Mutating a helical minibinder against a Bacteroidota peptidylprolyl isomerase

A loop tyrosine lay at the heart of this site, under the middle of the binder's first helix. It belonged to the target, a peptidylprolyl isomerase from a Bacteroidota bacterium, which the 64-residue minibinder met with two helices. All structures were models, and all effects on binding were computed from them rather than measured.

Target sequence: MKKLNLIFLFSIIFFAAIGQNQFSEASKATAKKQIEVYRDRVVKGEKMEDIARQYSEDPGSSAKGGLYDNVGIGVMDPAFEKIAFSLKQGQVSQVFETPYGYHFIQLVRVHGKLRDLRHVLIIPK

Starting binder: SEEKERIREAKRALLAAMFQLAVQRSQVEASPAGDDPEIMELFTKIFTAMEKLLERLQELEREA

Predicted structure:
Amino acid sequence: MKKLNLIFLFSIIFFAAIGQNQFSEASKATAKKQIEVYRDRVVKGEKMEDIARQYSEDPGSSAKGGLYDNVGIGVMDPAFEKIAFSLKQGQVSQVFETPYGYHFIQLVRVHGKLRDLRHVLIIPK
Amino acid sequence: SEEKERIREAKRALLAAMFQLAVQRSQVEASPAGDDPEIMELFTKIFTAMEKLLERLQELEREA
Repeated sequence: MKKLNLIFLFSIIFFAAIGQNQFSEASKATAKKQIEVYRDRVVKGEKMEDIARQYSEDPGSSAKGGLYDNVGIGVMDPAFEKIAFSLKQGQVSQVFETPYGYHFIQLVRVHGKLRDLRHVLIIPK
Repeated sequence: SEEKERIREAKRALLAAMFQLAVQRSQVEASPAGDDPEIMELFTKIFTAMEKLLERLQELEREA
């Protein structure tokens, strides 16, 4: 077992615990350009679920076509929530940034105060 | 209700943790540690467990 790998892993965990992701400007620009291409493909007619399945870097939803169903108020990151409530059913959002990288979402269905959303995440590298 | 609100807070914290862990997984994958398939499989198992917990919290929210 390599000591260097353990020190590196502790460093990653420590920065995650204090909520500071450090992405270079170049990696951010690359990730933003990449996700804009994916969003454009969805807008032009490719299925959101297929794009999410192939390209989304959110392991929690990518295999389900980016789906988060029955999302209520106070469950998602505030930026997500604000955008989700601004969309009409079927609409795809603009690309937006969070501390985790770049995202876009599609509002799949509204049922009362709940939302079914599809989501794509691209993490700067 | 207060029960629903506490469950929503737990779901929000869980989702934030899942997104942060996705960033960590991405960084580990780009490092020499990412060449270790056991480490990468452990990440997969952690995400699977977090997804199940999220589903269970959603069920509890509906029942509250």

That tyrosine was target Y100, touched by binder F19, Q20 and V23. Helix 1 also covered target V75 toward one end and I12 and A16 toward the other, while helix 2 ran past target P59, G60, K64 and Y68. Each round mutated the working design, meaning the best binder so far, and was compared with it.

Round 1. L15F enlarged a helix 1 leucine that rested on target Y68 and V75. It ranked higher and became the working design. The phenylalanine kept both contacts and also reached target M76, so the ring probably filled this hydrophobic patch more fully.

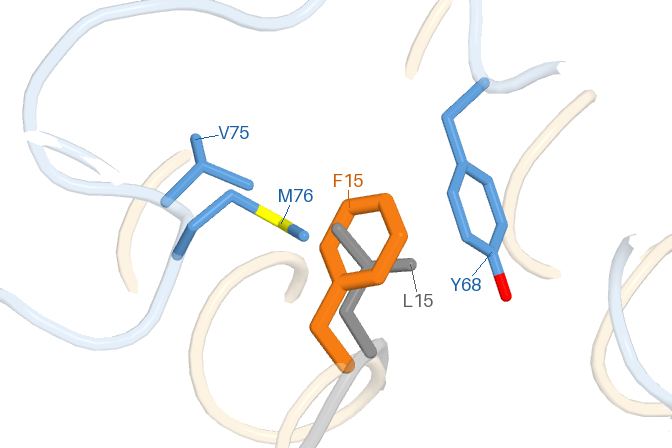
L15F, with the old side chain in gray, the new one in orange and target Y68, V75 and M76 in blue. Here and below, any dashes link polar atoms that lie close in one sampled model; the description keeps to bonds found in a majority of the models.

Round 2. R8E+F15L+Q24I altered helix 1, where R8 grazed target I73, G74 and V75, F15 covered the hydrophobic patch, and Q24 lay against target I12 and A16. The combination ranked far lower and was dropped. E8 and L15 kept the same neighbors, but I24 had no steady partner, and binder Q20 moved its hydrogen bond from target N21 to Q22. Any of the mutations could have contributed.

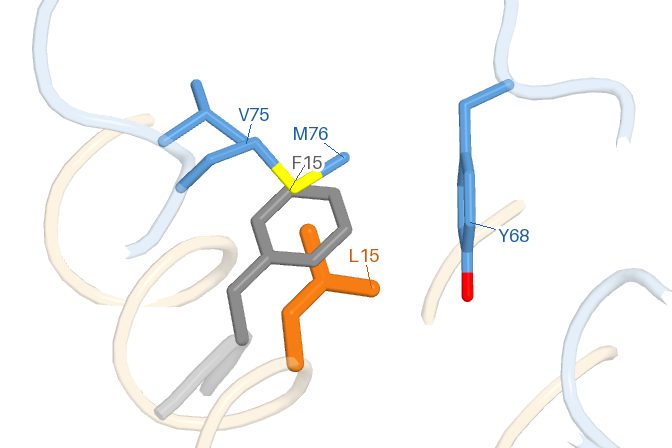
F15L beside target Y68, V75 and M76.

Round 3. E51I replaced a helix 2 glutamate that leaned on target G60. This was predicted to be advantageous and was kept. Isoleucine touched the same glycine, and a nonpolar side chain may have suited close contact with that backbone better than a carboxylate, which is costly to shield from water.

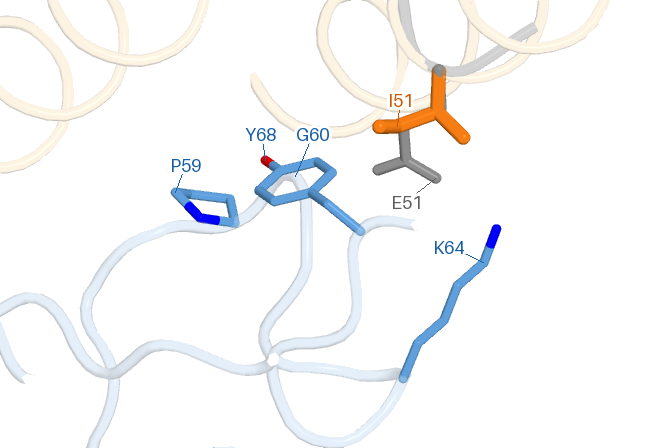
E51I with target P59, G60, K64 and Y68.

Round 4. F47V shrank the helix 2 residue lying on target P59. It was predicted to be tolerated, with no gain, so F47 stayed. Valine still met the proline, and binder A22 and R25 joined it there, perhaps making up for the missing ring.

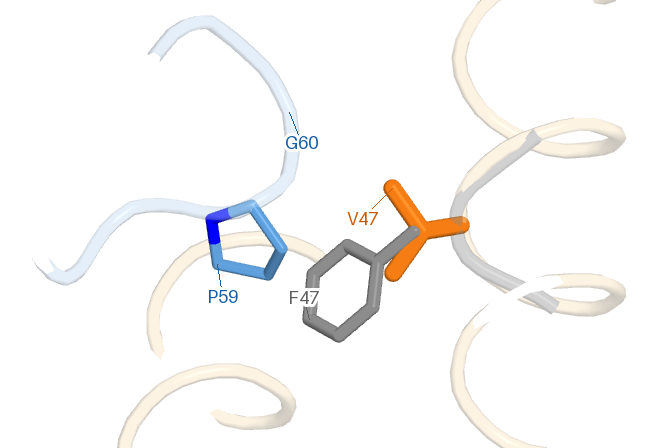
F47V next to target P59 and G60.

Round 5. F47K put lysine in place of that same ring on target P59. The variant ranked far lower. Lysine reached the proline, but binder M18 lost target Y68, and binder F19 lost both Y68 and M76. Since valine had been acceptable, charge seemed a likelier problem than loss of aromaticity.

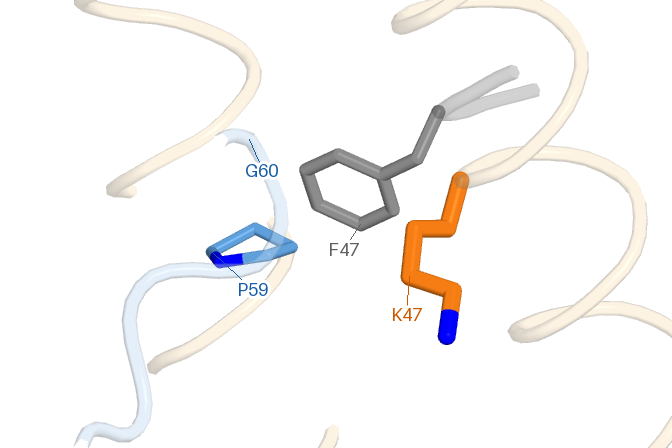
F47K next to target P59 and G60.

Round 6. K11I exchanged a helix 1 lysine that lay against target V75. It was predicted to be severely damaging, and the binder could no longer be placed reliably on the target. There were therefore no trustworthy new contacts to explain the result.

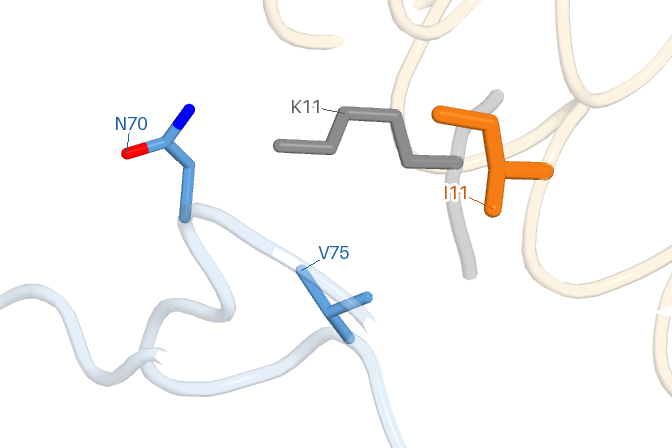
K11I, overlaid on the earlier design's pose, with target N70 and V75.

Round 7. Q24L+I51Q+E55D changed the glutamine on target I12 and A16, the isoleucine on target G60, and a glutamate salt-bridged to target K64. Together they ranked far lower. L24 lost its partners and the shorter D55 only brushed K64, although Q51 hydrogen-bonded to the backbone of target P59 and G60. The losses plausibly outweighed the new bonds, but no single cause was isolated.

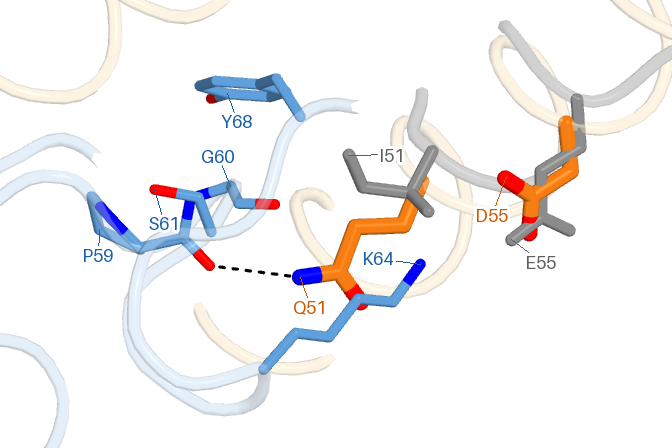
I51Q+E55D with target P59, G60, S61, K64 and Y68.

Round 8. F15L+Q24E+S26A replaced the ring on the hydrophobic patch, the glutamine on target I12 and A16, and a serine on target I123. This set ranked lower. E24 held its contacts, but L15 retained only target Y68, and A26 hardly reached I123. Thinner packing at position 15 would fit round 1, though the other mutations may have mattered too.

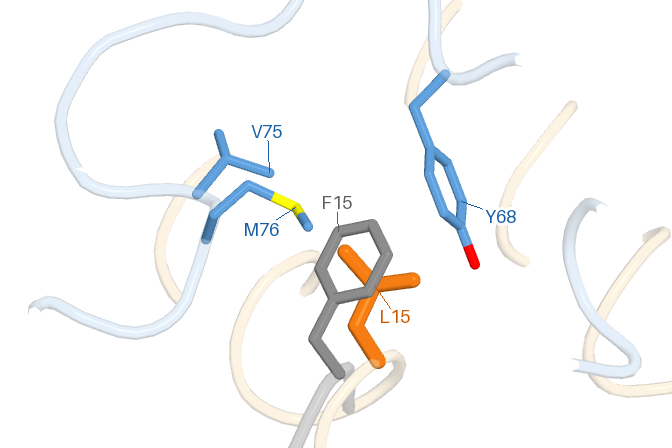
F15L against target Y68, V75 and M76.

Round 9. Q24T changed only the glutamine facing target I12 and A16. The prediction was that it was damaging. Threonine made no lasting contact, and binder Q20 and V23 both let go of target N21. Isoleucine and leucine had also lost contact here while glutamate had not, suggesting that reaching the target helix took a longer side chain.

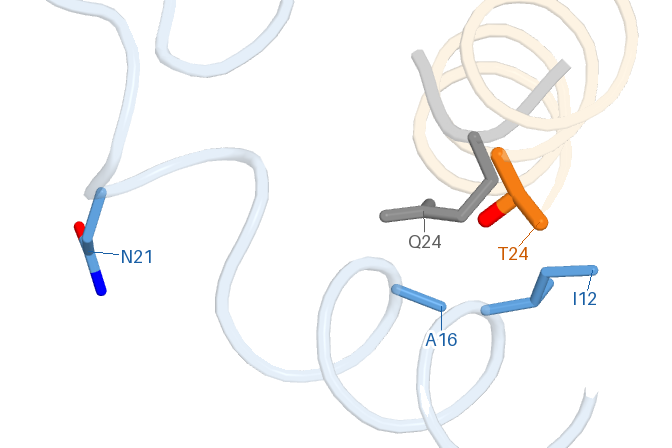
Q24T near target I12, A16 and N21.

Round 10. A16W enlarged a binder alanine in helix 1 that just grazed target Y100. It ranked far below the working design. Tryptophan settled against target D77 and Y100, but binder M18 and F19 came off target Y68, and F19 off M76 as well. The added bulk probably displaced more valuable packing nearby.

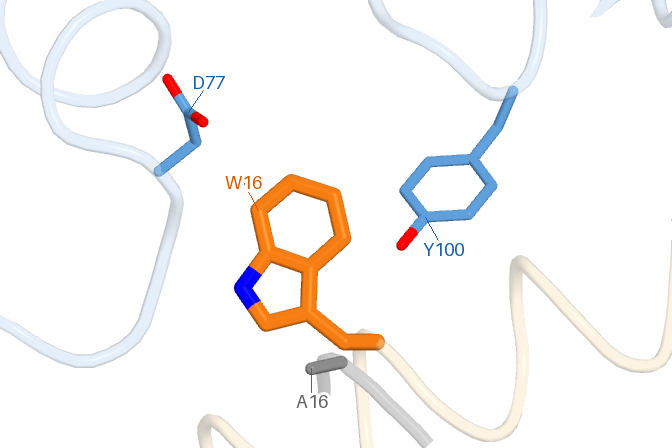
Binder A16W with target D77 and Y100.

Round 11. F15A removed the ring covering target Y68, V75 and M76. The predicted damage was large. Alanine had no steady contact, and binder M18 also lost Y68. With phenylalanine ahead of both leucine and alanine, this patch appeared to reward a large hydrophobic side chain.

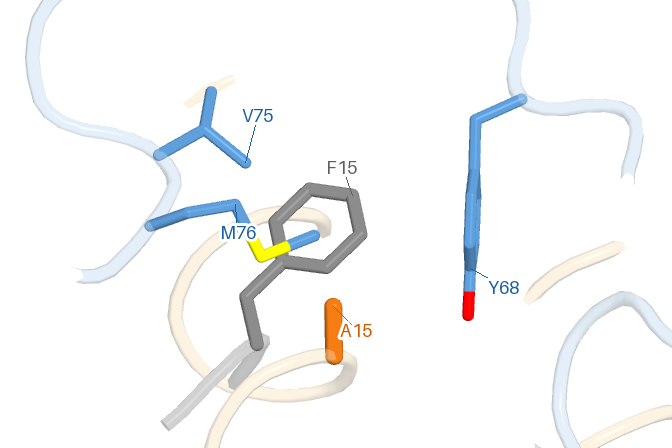
F15A facing target Y68, V75 and M76.

Round 12. Q58E added a charge to a helix 2 residue that lightly touched target D69 and N70. It ranked lower. Glutamate made no stable contact, possibly because the like-charged D69 repelled it, and binder M18 and F19 again lost target Y68.

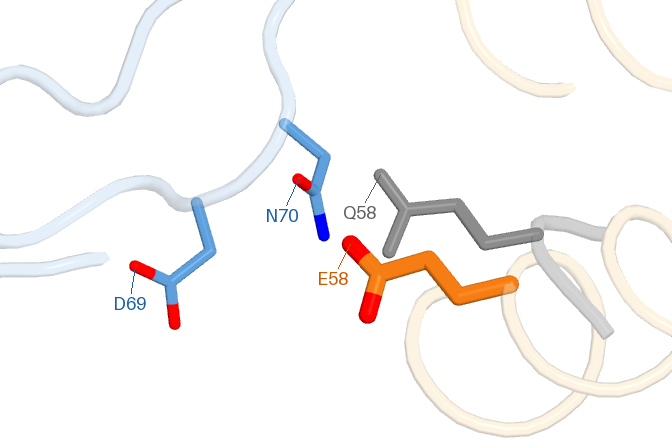
Q58E near target D69 and N70.

Round 13. K11M swapped the lysine on target V75 for an unbranched, neutral side chain. This ranked far lower, with no dependable bound arrangement. Because methionine fared like isoleucine, the lysine's charged tip may have mattered more than its shape, though no contacts were available to confirm that.

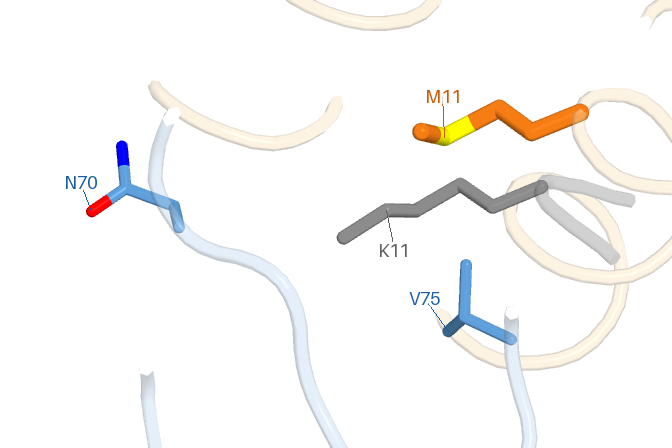
K11M, overlaid on the earlier design's pose, with target N70 and V75.

Round 14. E29L+A30Q+Q58N changed two late helix 1 residues that lacked steady target contacts, plus the glutamine skimming target D69 and N70. The trio ranked higher and was carried forward. Q30 now rested on target K125, L29 stayed clear of the target, and N58 still touched only lightly. Binder K11 also gained a hydrogen bond to the backbone of target N70, and binder R25 met target P59. The broader interface probably helped, but the credit belonged to the set.

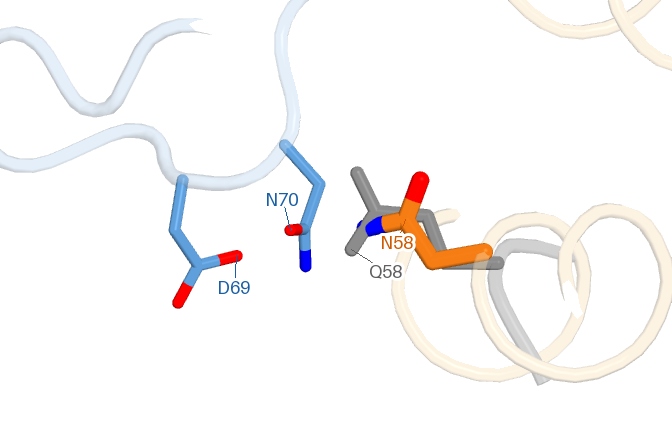
Q58N near target D69 and N70.

Round 15. Q20G+L21A+T48E replaced a glutamine that touched target G19 and Y100 and hydrogen-bonded to N21, along with two residues lacking steady target partners. The result ranked lower. G20 scarcely met Y100, A21 and E48 gained nothing, and binder Q24 and V28 lost target I12. Losing the glutamine's contacts and putting flexible glycine in a helix were plausible causes, neither tested alone.

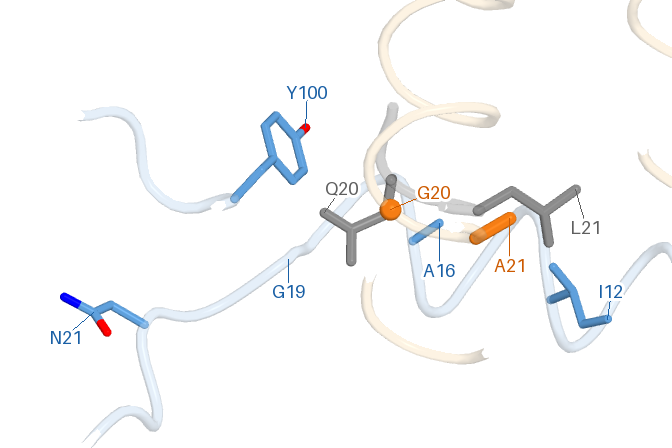
Q20G+L21A with target I12, A16, G19, N21 and Y100.

Round 16. F19H altered the helix 1 ring nestled among target D58, Y68, M76, Y100 and H119. It was predicted to be highly damaging. Histidine kept only Y100, suggesting that a smaller, more polar ring could not fill this largely aromatic pocket.

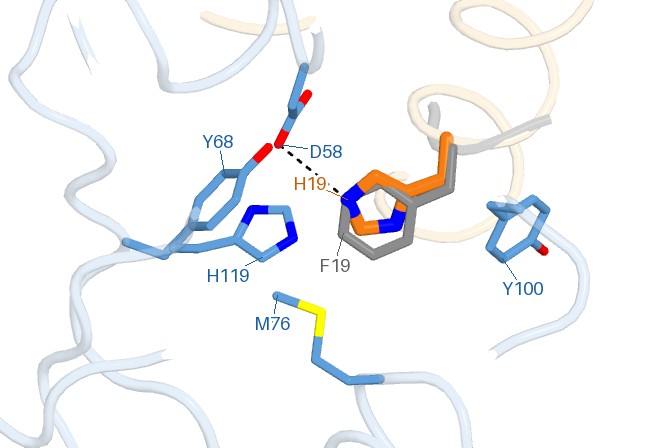
F19H among target D58, Y68, M76, Y100 and H119.

Round 17. A33L+D35K+L42G changed a loop alanine on target F8, plus a loop aspartate and a helix 2 leucine with no regular target contact. It ranked about level and was not adopted. None of the new residues engaged the target, and binder V28 lost target I12, so these peripheral contacts may have counted for little.

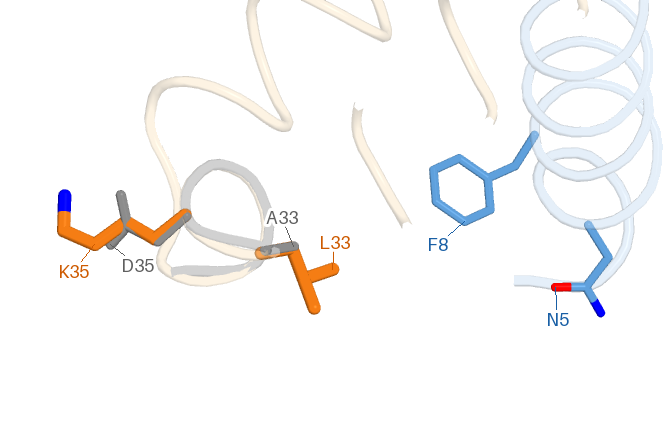
A33L+D35K with target N5 and F8.

The best design came from round 14 and carried L15F+E29L+A30Q+E51I+Q58N. It ranked far higher than the start, and its interface was predicted with confidence.

Final binder: SEEKERIREAKRALFAAMFQLAVQRSQVLQSPAGDDPEIMELFTKIFTAMIKLLERLNELEREA

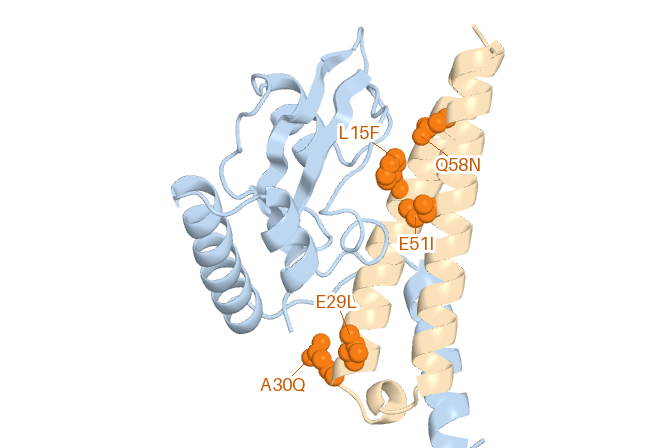
The final complex, with the target in pale blue, the binder in pale orange and side chains that differ from the start as orange spheres.

For this target, the predictions favored an aromatic core on helix 1, with binder F15 over target Y68, V75 and M76 and binder F19 in the pocket by target Y100 and H119. Around it they favored lysine at 11 beside target V75 and N70, glutamine at 24 reaching target I12 and A16, and probably glutamine at 20 bonding to target N21. On helix 2 they preferred nonpolar side chains over target P59 and G60: phenylalanine or valine at 47 and isoleucine at 51. Binder L29, Q30 and N58 were supported only as a group. The predictions argued against shrinking 15, histidine at 19, tryptophan at 16, nonpolar replacements at 11, threonine at 24, lysine at 47 and an acid at 58.